Designing a minibinder for UPF0102 protein DCR49_06690, one mutant at a time

The target is UPF0102 protein DCR49_06690, from a Delongbacteria bacterium.

Target sequence: MVTSKTDNKKTGNMGEDIAAQFLEDKGFRIIQRNFRYSTFGEIDIIAKQNEYLVFIEVKTYKTEEFGEPFLLVNRKKQEKIRKLAQIFMLQKKITDIDCRFDVIGIKIGKGDLGNLINHIDNAF

The starting binder is a 90-residue minibinder.

Starting binder sequence: ESDEEAIKKFINIYNYYLKNGKYSKKEMKELIKKYKGTAKRYLEKLSKKYDNDEIQALAILLLDDDDYDFDDDYELIADFLKIFEDILNQ

Predicted structure:
Amino acid sequence: MVTSKTDNKKTGNMGEDIAAQFLEDKGFRIIQRNFRYSTFGEIDIIAKQNEYLVFIEVKTYKTEEFGEPFLLVNRKKQEKIRKLAQIFMLQKKITDIDCRFDVIGIKIGKGDLGNLINHIDNAF
Amino acid sequence: ESDEEAIKKFINIYNYYLKNGKYSKKEMKELIKKYKGTAKRYLEKLSKKYDNDEIQALAILLLDDDDYDFDDDYELIADFLKIFEDILNQ
Repeated sequence: MVTSKTDNKKTGNMGEDIAAQFLEDKGFRIIQRNFRYSTFGEIDIIAKQNEYLVFIEVKTYKTEEFGEPFLLVNRKKQEKIRKLAQIFMLQKKITDIDCRFDVIGIKIGKGDLGNLINHIDNAF
Repeated sequence: ESDEEAIKKFINIYNYYLKNGKYSKKEMKELIKKYKGTAKRYLEKLSKKYDNDEIQALAILLLDDDDYDFDDDYELIADFLKIFEDILNQ
């Protein structure tokens, strides 16, 4: 029997997979997922669109929640993502590219309902 | 009293606390606070001297214009100090 912790982790993995496929369908090229630096933090998806290197935070919602998904990233998390992006570019020897920080909200559908996806460009 | 000598002391005491597990949160906070300025000065010197990705990444985390408070992230601090220790043993 799958525990609630396993179900939450499986749901989060499903949301990130859905976001990655959505981005590819829109013409993004996925460069890396789940980039981590020590215990400092992680970036969910790193992708390239045209001349932009795009760092994406994925938020997966509970299907029973009322209203539009809350997609704001607090300032502390924004600062972490900016630093992680700099470290990623350092490690990959990437220079002279415009960077962008996006948020994707995923509400996983149930039964015959499709997934709901909200993509915010330049979210921060 | 050089920054290098102070960092060696910090590493030794910090590793002793972690290895033996006999410390309070207050003691650990005081230790980190005591050496934080020295660690930043030492890191600044290293980042200017070495073109090393680990040192440069650490500089991004600790020396850029924000007040990241790592006092409660003991594993991150251990990773930082390992980088310093490796350089000191060269």

Nobody has measured binding here: every structure, contact and effect below is the output of a structure prediction model.

The first mutant combines L58F and L76S, both in the binder. L58, on helix 3, only grazes the target's Y37, while L76, on helix 4, rests against the target's F40. Regarding the target, this mutant is predicted to be a much worse binder than the working design, which stays as it was. The model doesn't settle on a placement for it, so there are no new contacts to read. One plausible factor is that serine, small and polar, offers F40 much less greasy surface than leucine does.

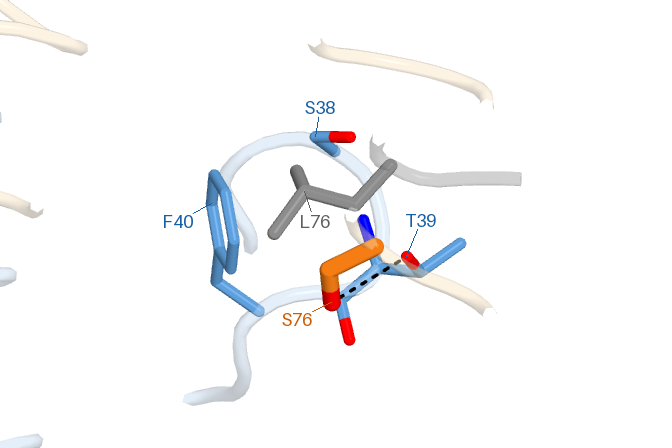
Close-up of the L76S swap, with the old side chain in gray, the new one in orange and the target's S38, T39 and F40 in blue. These views use one predicted model apiece and draw its polar contacts as dashes; only those that persist from model to model count as bonds in the text.

The second mutant pairs I60Y with D66N. The binder's I60 sits on helix 3 against the target's K83, Q86 and I87. D66, in the loop after that helix, forms a salt bridge with K83, though it also lies near the like-charged E79. Once these swaps are made, binding is expected to drop far below that of the working design, which is kept. Again there is no trustworthy placement to inspect. Asparagine carries no charge, so losing the salt bridge to K83 may be part of the cost.

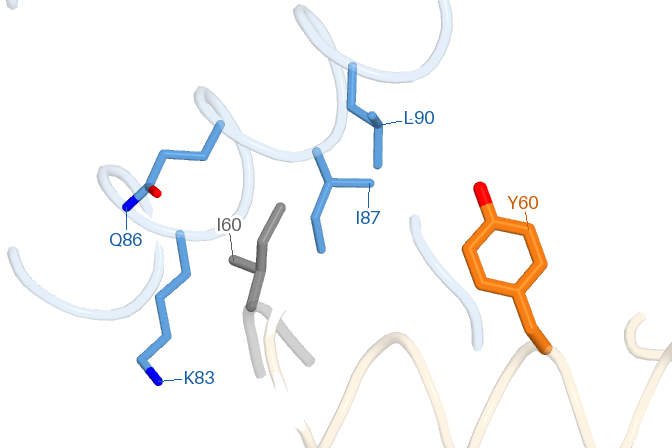
Close-up of the I60Y swap, laid onto the earlier design's pose, with the target's K83, Q86, I87 and L90.

Next come Y68V and L76Q. Both original binder residues, Y68 in the loop and L76 on helix 4, lean on the target's F40. Within the binder, this pair of swaps is predicted to decrease affinity for the target sharply, and the working design stands. V68 has no lasting contact with the target, whereas Q76 still touches F40. Elsewhere, D66 loses its salt bridge with K83 and D73 its hydrogen bond to T39, while D79 gains one to T39. A likely reason is that valine has no aromatic ring to set against F40.

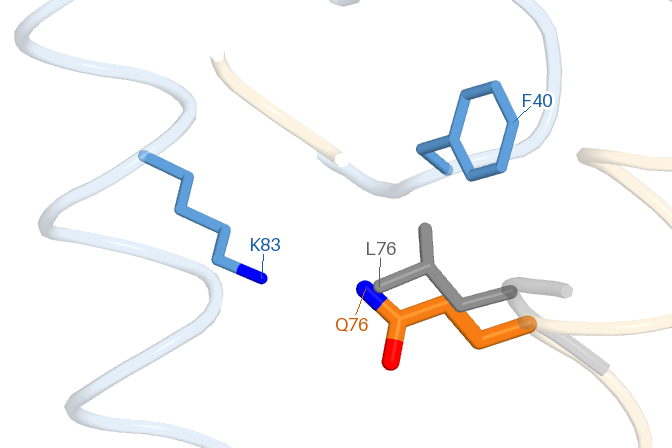
Close-up of the L76Q swap, with the old binder laid onto the new pose and the target's F40 and K83.

The next mutant brings I60Y back, this time with D64E. I60 still covers the target's K83, Q86 and I87, and the binder's D64, in the loop, just brushes Q86. Regarding the target, the mutant is modelled as a far worse binder than the working design, which carries on unchanged. The model gives no dependable placement, so the contacts can't explain the fall. D64E keeps its negative charge, so the bulkier, more polar tyrosine is the more obvious suspect, though the two swaps aren't separated.

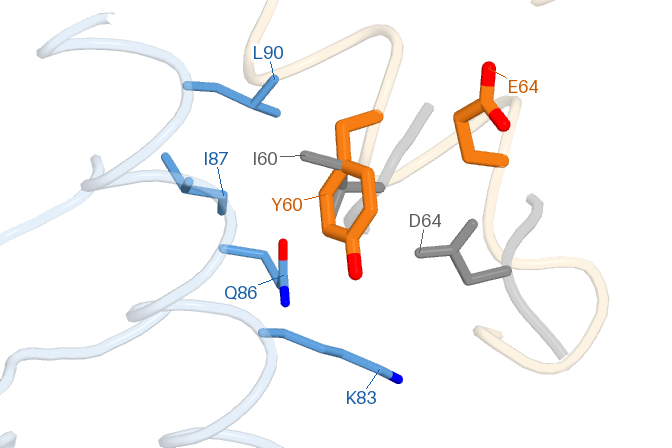
Close-up of the I60Y and D64E swaps, with the target's K83, Q86, I87 and L90.

Now N12D and L76T. N12, on the binder's helix 1, has no lasting contact with the target; L76 is the leucine against F40. With both swaps in place, binding to the target is expected to decrease greatly relative to the working design, which remains in use. D12 still touches nothing, and T76 makes only light contact with the target's T39 and F40. D66 loses its salt bridge with K83, D73 loses its hydrogen bond to T39, and D65 now sits near the like-charged E79. Threonine is smaller and more polar than leucine, which probably weakens the cover over F40.

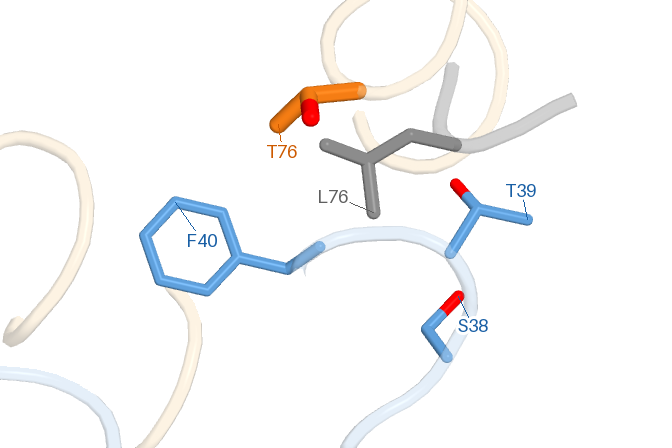
Close-up of the L76T swap, with the target's S38, T39 and F40.

E75D and L76I are neighbors on the binder's helix 4. E75 lightly touches the target's T39, and L76 rests on F40. Within the binder, these swaps are predicted to lower affinity for the target, and the working design doesn't change. D75 makes fuller contact with T39, and I76 stays on F40, as might be expected of another greasy side chain. The one listed loss is D73's hydrogen bond to T39, which may account for some of the drop.

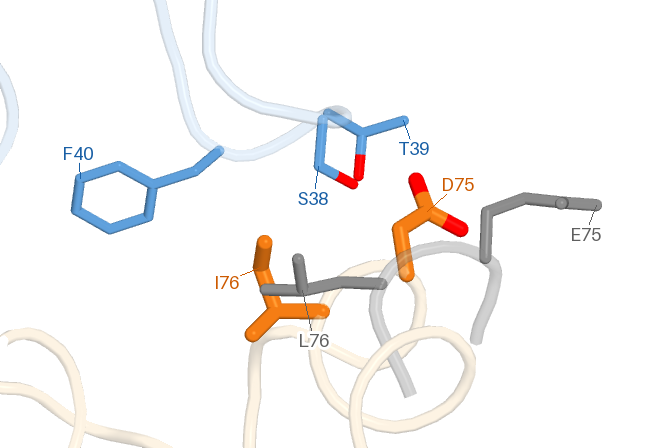
Close-up of the L76I and E75D swaps, with the target's S38, T39 and F40.

The next mutant carries D53I and L58W, both on helix 3 of the binder. D53 forms a salt bridge with the target's K93, and L58 only grazes Y37. Regarding the target, this mutant is predicted to be a better binder than the working design, so both swaps are carried forward. I53 gives up the salt bridge and lies on L90 and Q91 instead. W58 lies against Y37 and S38 and hydrogen-bonds to Y37, and the binder's neighboring E54 now reaches Y37 too. Tryptophan's large aromatic surface is a natural partner for a tyrosine, which may explain much of the gain.

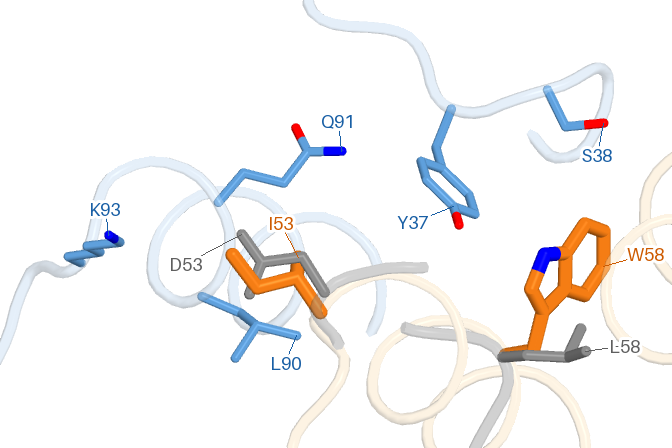
Close-up of the D53I and L58W swaps, with the target's Y37, S38, L90, Q91 and K93.

E54D and L61I follow, also on helix 3. E54 contacts the target's Y37 and hydrogen-bonds to it; L61 sits among Y37, F40 and I87, with its backbone hydrogen-bonded to K83. Once these swaps are made, binding is expected to increase relative to the working design, and both are kept. D54 holds its hydrogen bond to Y37, and I61 keeps every contact L61 had. D79 gains a hydrogen bond to T39, but W58 loses its hydrogen bond to Y37, D73 loses its own to T39, and I53 loosens from Q91. With gains and losses this mixed, the contacts don't explain the improvement.

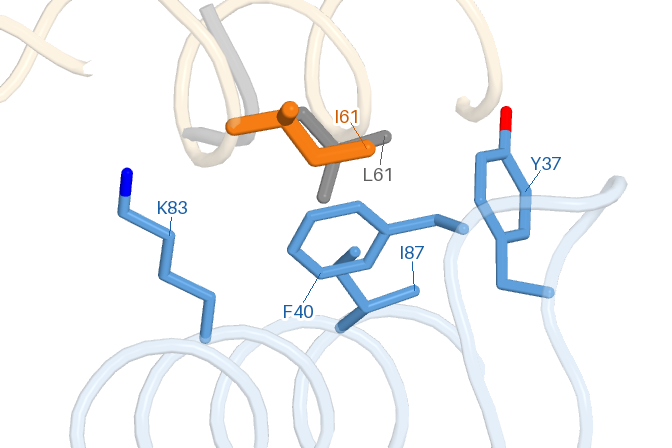
Close-up of the L61I swap, with the target's Y37, F40, K83 and I87.

A39I and D65S change two binder residues, one on helix 2 and one in the loop, that have no lasting contact with the target. Within the binder, this pair is predicted to decrease affinity for the target, and the working design is retained. Neither new side chain reaches the target. The only listed change is that D79 loses its hydrogen bond to T39, which could contribute, but nothing shows how the swaps would cause it.

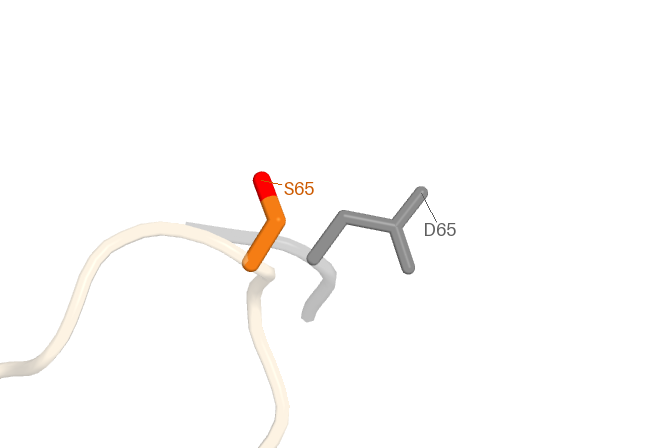
Close-up of the D65S swap, with no target residue near enough to be drawn.

I61L returns leucine to position 61, alongside D79F on helix 4. I61 touches the target's Y37, F40 and I87, and its backbone hydrogen-bonds to K83. D79 hydrogen-bonds to S38 and T39, including T39's backbone. Regarding the target, the mutant is modelled as a worse binder than the working design, which stays. L61 reaches Y37, F40, K83 and I87, while the backbone hydrogen bond to K83 passes to I60. F79 lies on Y37 and S38, and D73 regains a hydrogen bond to T39. Phenylalanine's side chain can't hydrogen-bond as aspartate's does, a likely part of the loss.

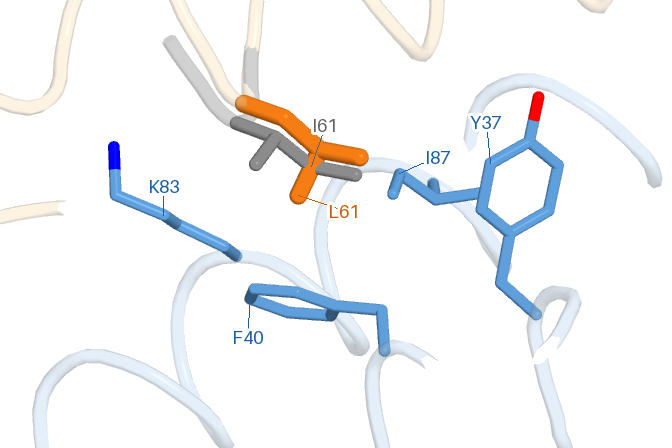
Close-up of the I61L swap, with the target's Y37, F40, K83 and I87.

I53V and E75D are both modest changes. The binder's I53 lightly touches the target's L90 and Q91, and E75 lightly touches T39. With these swaps, binding is expected to stay level with the working design, which is left as it is. V53 sits more firmly on L90 and Q91, and D75 touches T39 about as E75 did. Each swap keeps the character of the side chain, greasy in one case and negative in the other, which fits the flat result.

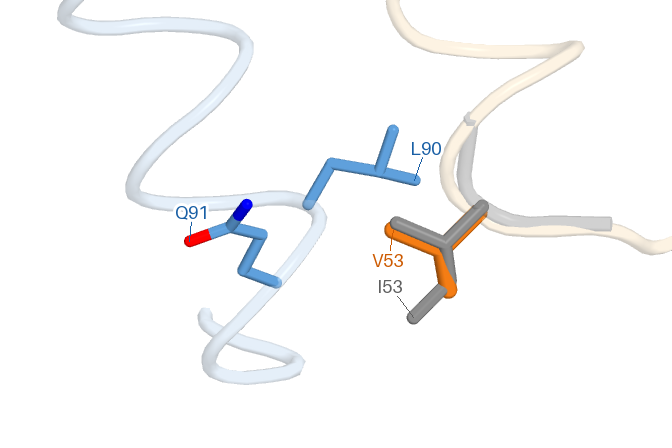
Close-up of the I53V swap, with the target's L90 and Q91.

I61F joins D66R in the next mutant. I61 holds its place among the target's Y37, F40 and I87, with its backbone bonded to K83; D66 has no lasting contact in the working design. Within the binder, these swaps are predicted to decrease affinity for the target severely, and the working design persists. F61 keeps the backbone hydrogen bond but touches F40, K80 and K83, losing Y37 and I87. W58 shifts from Y37 to F40, Y68 leaves F40, D79 loses its hydrogen bond to T39, and I53 gains contact with Q91. R66 touches nothing. Phenylalanine is probably too bulky for the spot isoleucine fills.

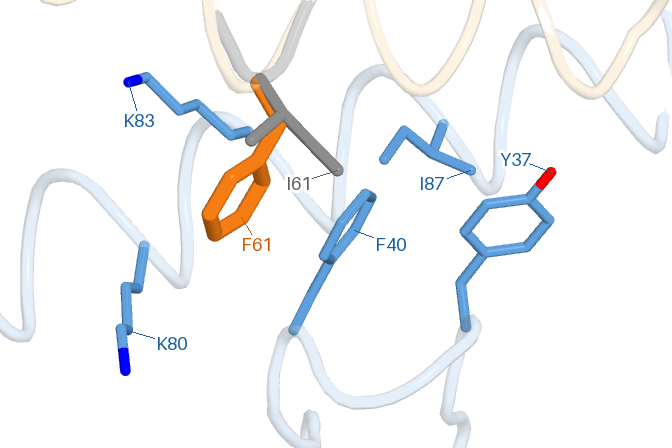
Close-up of the I61F swap, with the target's Y37, F40, K80, K83 and I87.

L18M and L76V come next. L18, on helix 1, has no lasting contact with the target, and L76 rests on F40. Regarding the target, this mutant is predicted to be as good a binder as the working design, which is not replaced. M18 also touches nothing. V76 now contacts T39 rather than F40, and the backbones of both V76 and E75 hydrogen-bond to T39. Those added hydrogen bonds may make up for the lost contact with F40.

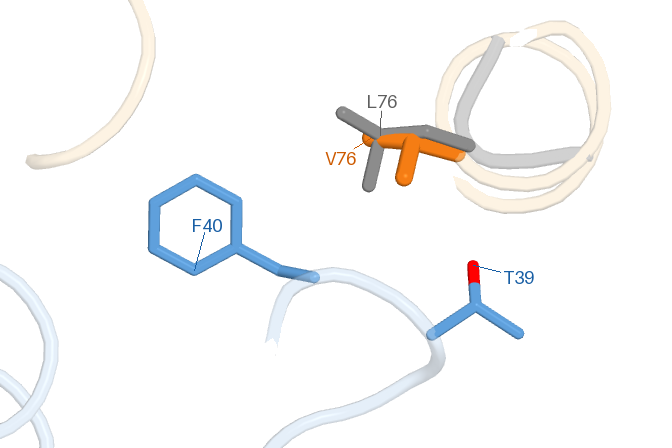
Close-up of the L76V swap, with the target's T39 and F40.

I61M and L76N alter two of the binder's greasy contacts at once: I61, against the target's Y37, F40 and I87, and L76, against F40. Once both are swapped, binding is expected to fall far below the working design, which is kept. M61 touches F40, K83 and I87 and keeps its backbone hydrogen bond to K83, but loses Y37. N76 stays on F40 and hydrogen-bonds to T39. W58 moves from Y37 to F40, I53 gains Q91, and D79 loses its hydrogen bond to T39. Asparagine's polarity is a poor match for F40's ring, a likely part of the problem.

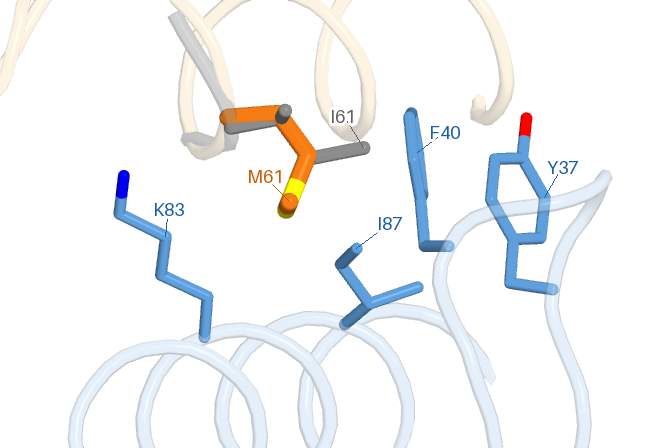
Close-up of the I61M swap, with the target's Y37, F40, K83 and I87.

D54Q and I60F both fall on helix 3. D54 hydrogen-bonds to the target's Y37, and I60 covers K83, Q86 and I87. Within the binder, this pair is predicted to decrease affinity for the target by a wide margin, and the working design holds. Q54 still hydrogen-bonds to Y37. F60 touches Q86, I87 and L90 but leaves K83, and D79 loses its hydrogen bond to T39. Phenylalanine is larger than isoleucine, so a poorer fit at position 60 is a reasonable guess.

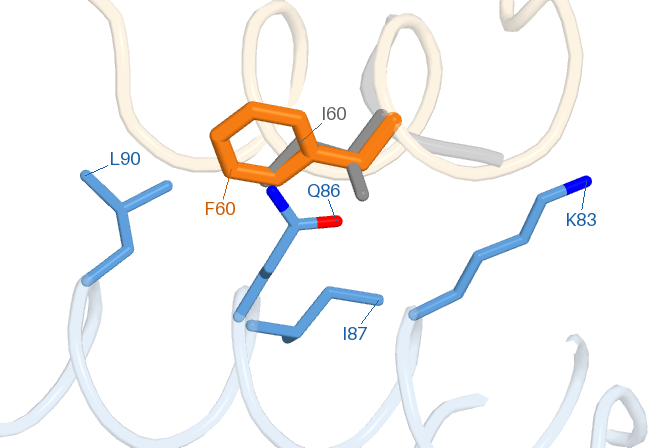
Close-up of the I60F swap, with the target's K83, Q86, I87 and L90.

Y14F and I53D make up the next mutant. Y14, on helix 1, has no lasting contact with the target, and I53 lightly touches L90 and Q91. Regarding the target, the mutant is modelled as binding about as well as the working design, which stays in place. F14 touches nothing either, while D53 forms a salt bridge with K93. That attraction between opposite charges may offset the greasy contact given up.

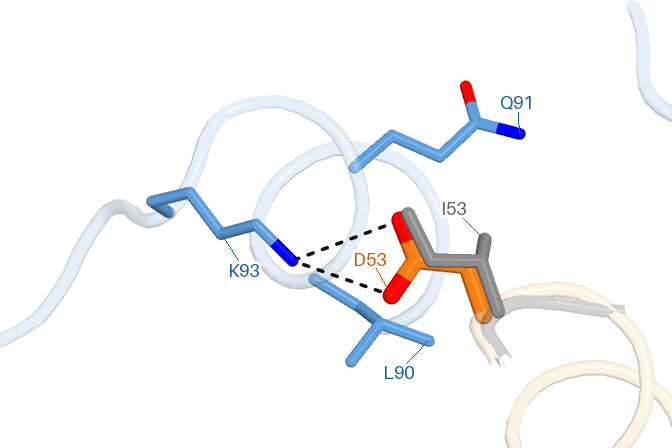
Close-up of the I53D swap, with the target's L90, Q91 and K93.

That closes the series, and the best design is the one carrying D53I, L58W, E54D and L61I. It is predicted to bind far better than the starting binder.

Final binder sequence: ESDEEAIKKFINIYNYYLKNGKYSKKEMKELIKKYKGTAKRYLEKLSKKYDNIDIQAWAIILLDDDDYDFDDDYELIADFLKIFEDILNQ

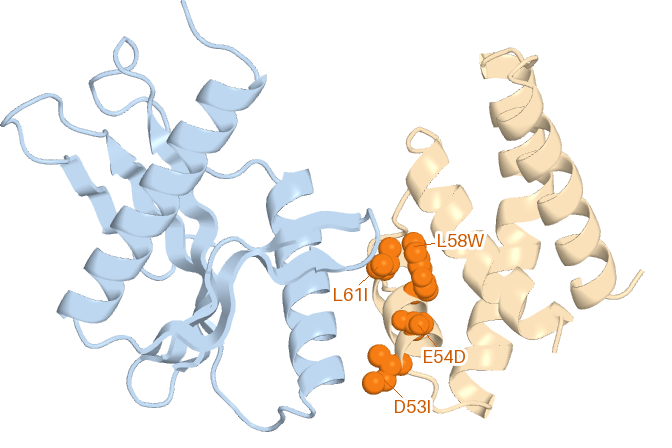
The whole final complex, with the target in pale blue, the binder in pale orange and the side chains that differ from the start as orange spheres.

What does this target want from a binder? The predictions favor a greasy helix 3 laid over the target's Y37, F40, K83 and I87. Position 60 wants isoleucine: tyrosine and phenylalanine both come with large predicted losses, though always beside another swap. Position 61 also favors isoleucine. Leucine, phenylalanine and methionine there all accompany losses, again never alone. Position 58 suits tryptophan, facing Y37.

Position 76 should stay greasy. Serine, glutamine, threonine and asparagine all appear in mutants with large predicted losses, isoleucine in one with a smaller loss, and valine in one that holds level. Keeping an aromatic at 68, against F40, and an aspartate at 79, hydrogen-bonding to S38 and T39, looks sensible, though each was tested only alongside another swap. Position 54 can reach Y37 with a hydrogen bond, and aspartate serves in the best design.

Position 53 is forgiving: isoleucine, valine and aspartate give similar predictions in the later design, resting on L90 and Q91 or pairing with K93. The main things to avoid are bulky aromatics at 60 and 61 and polar side chains at 76.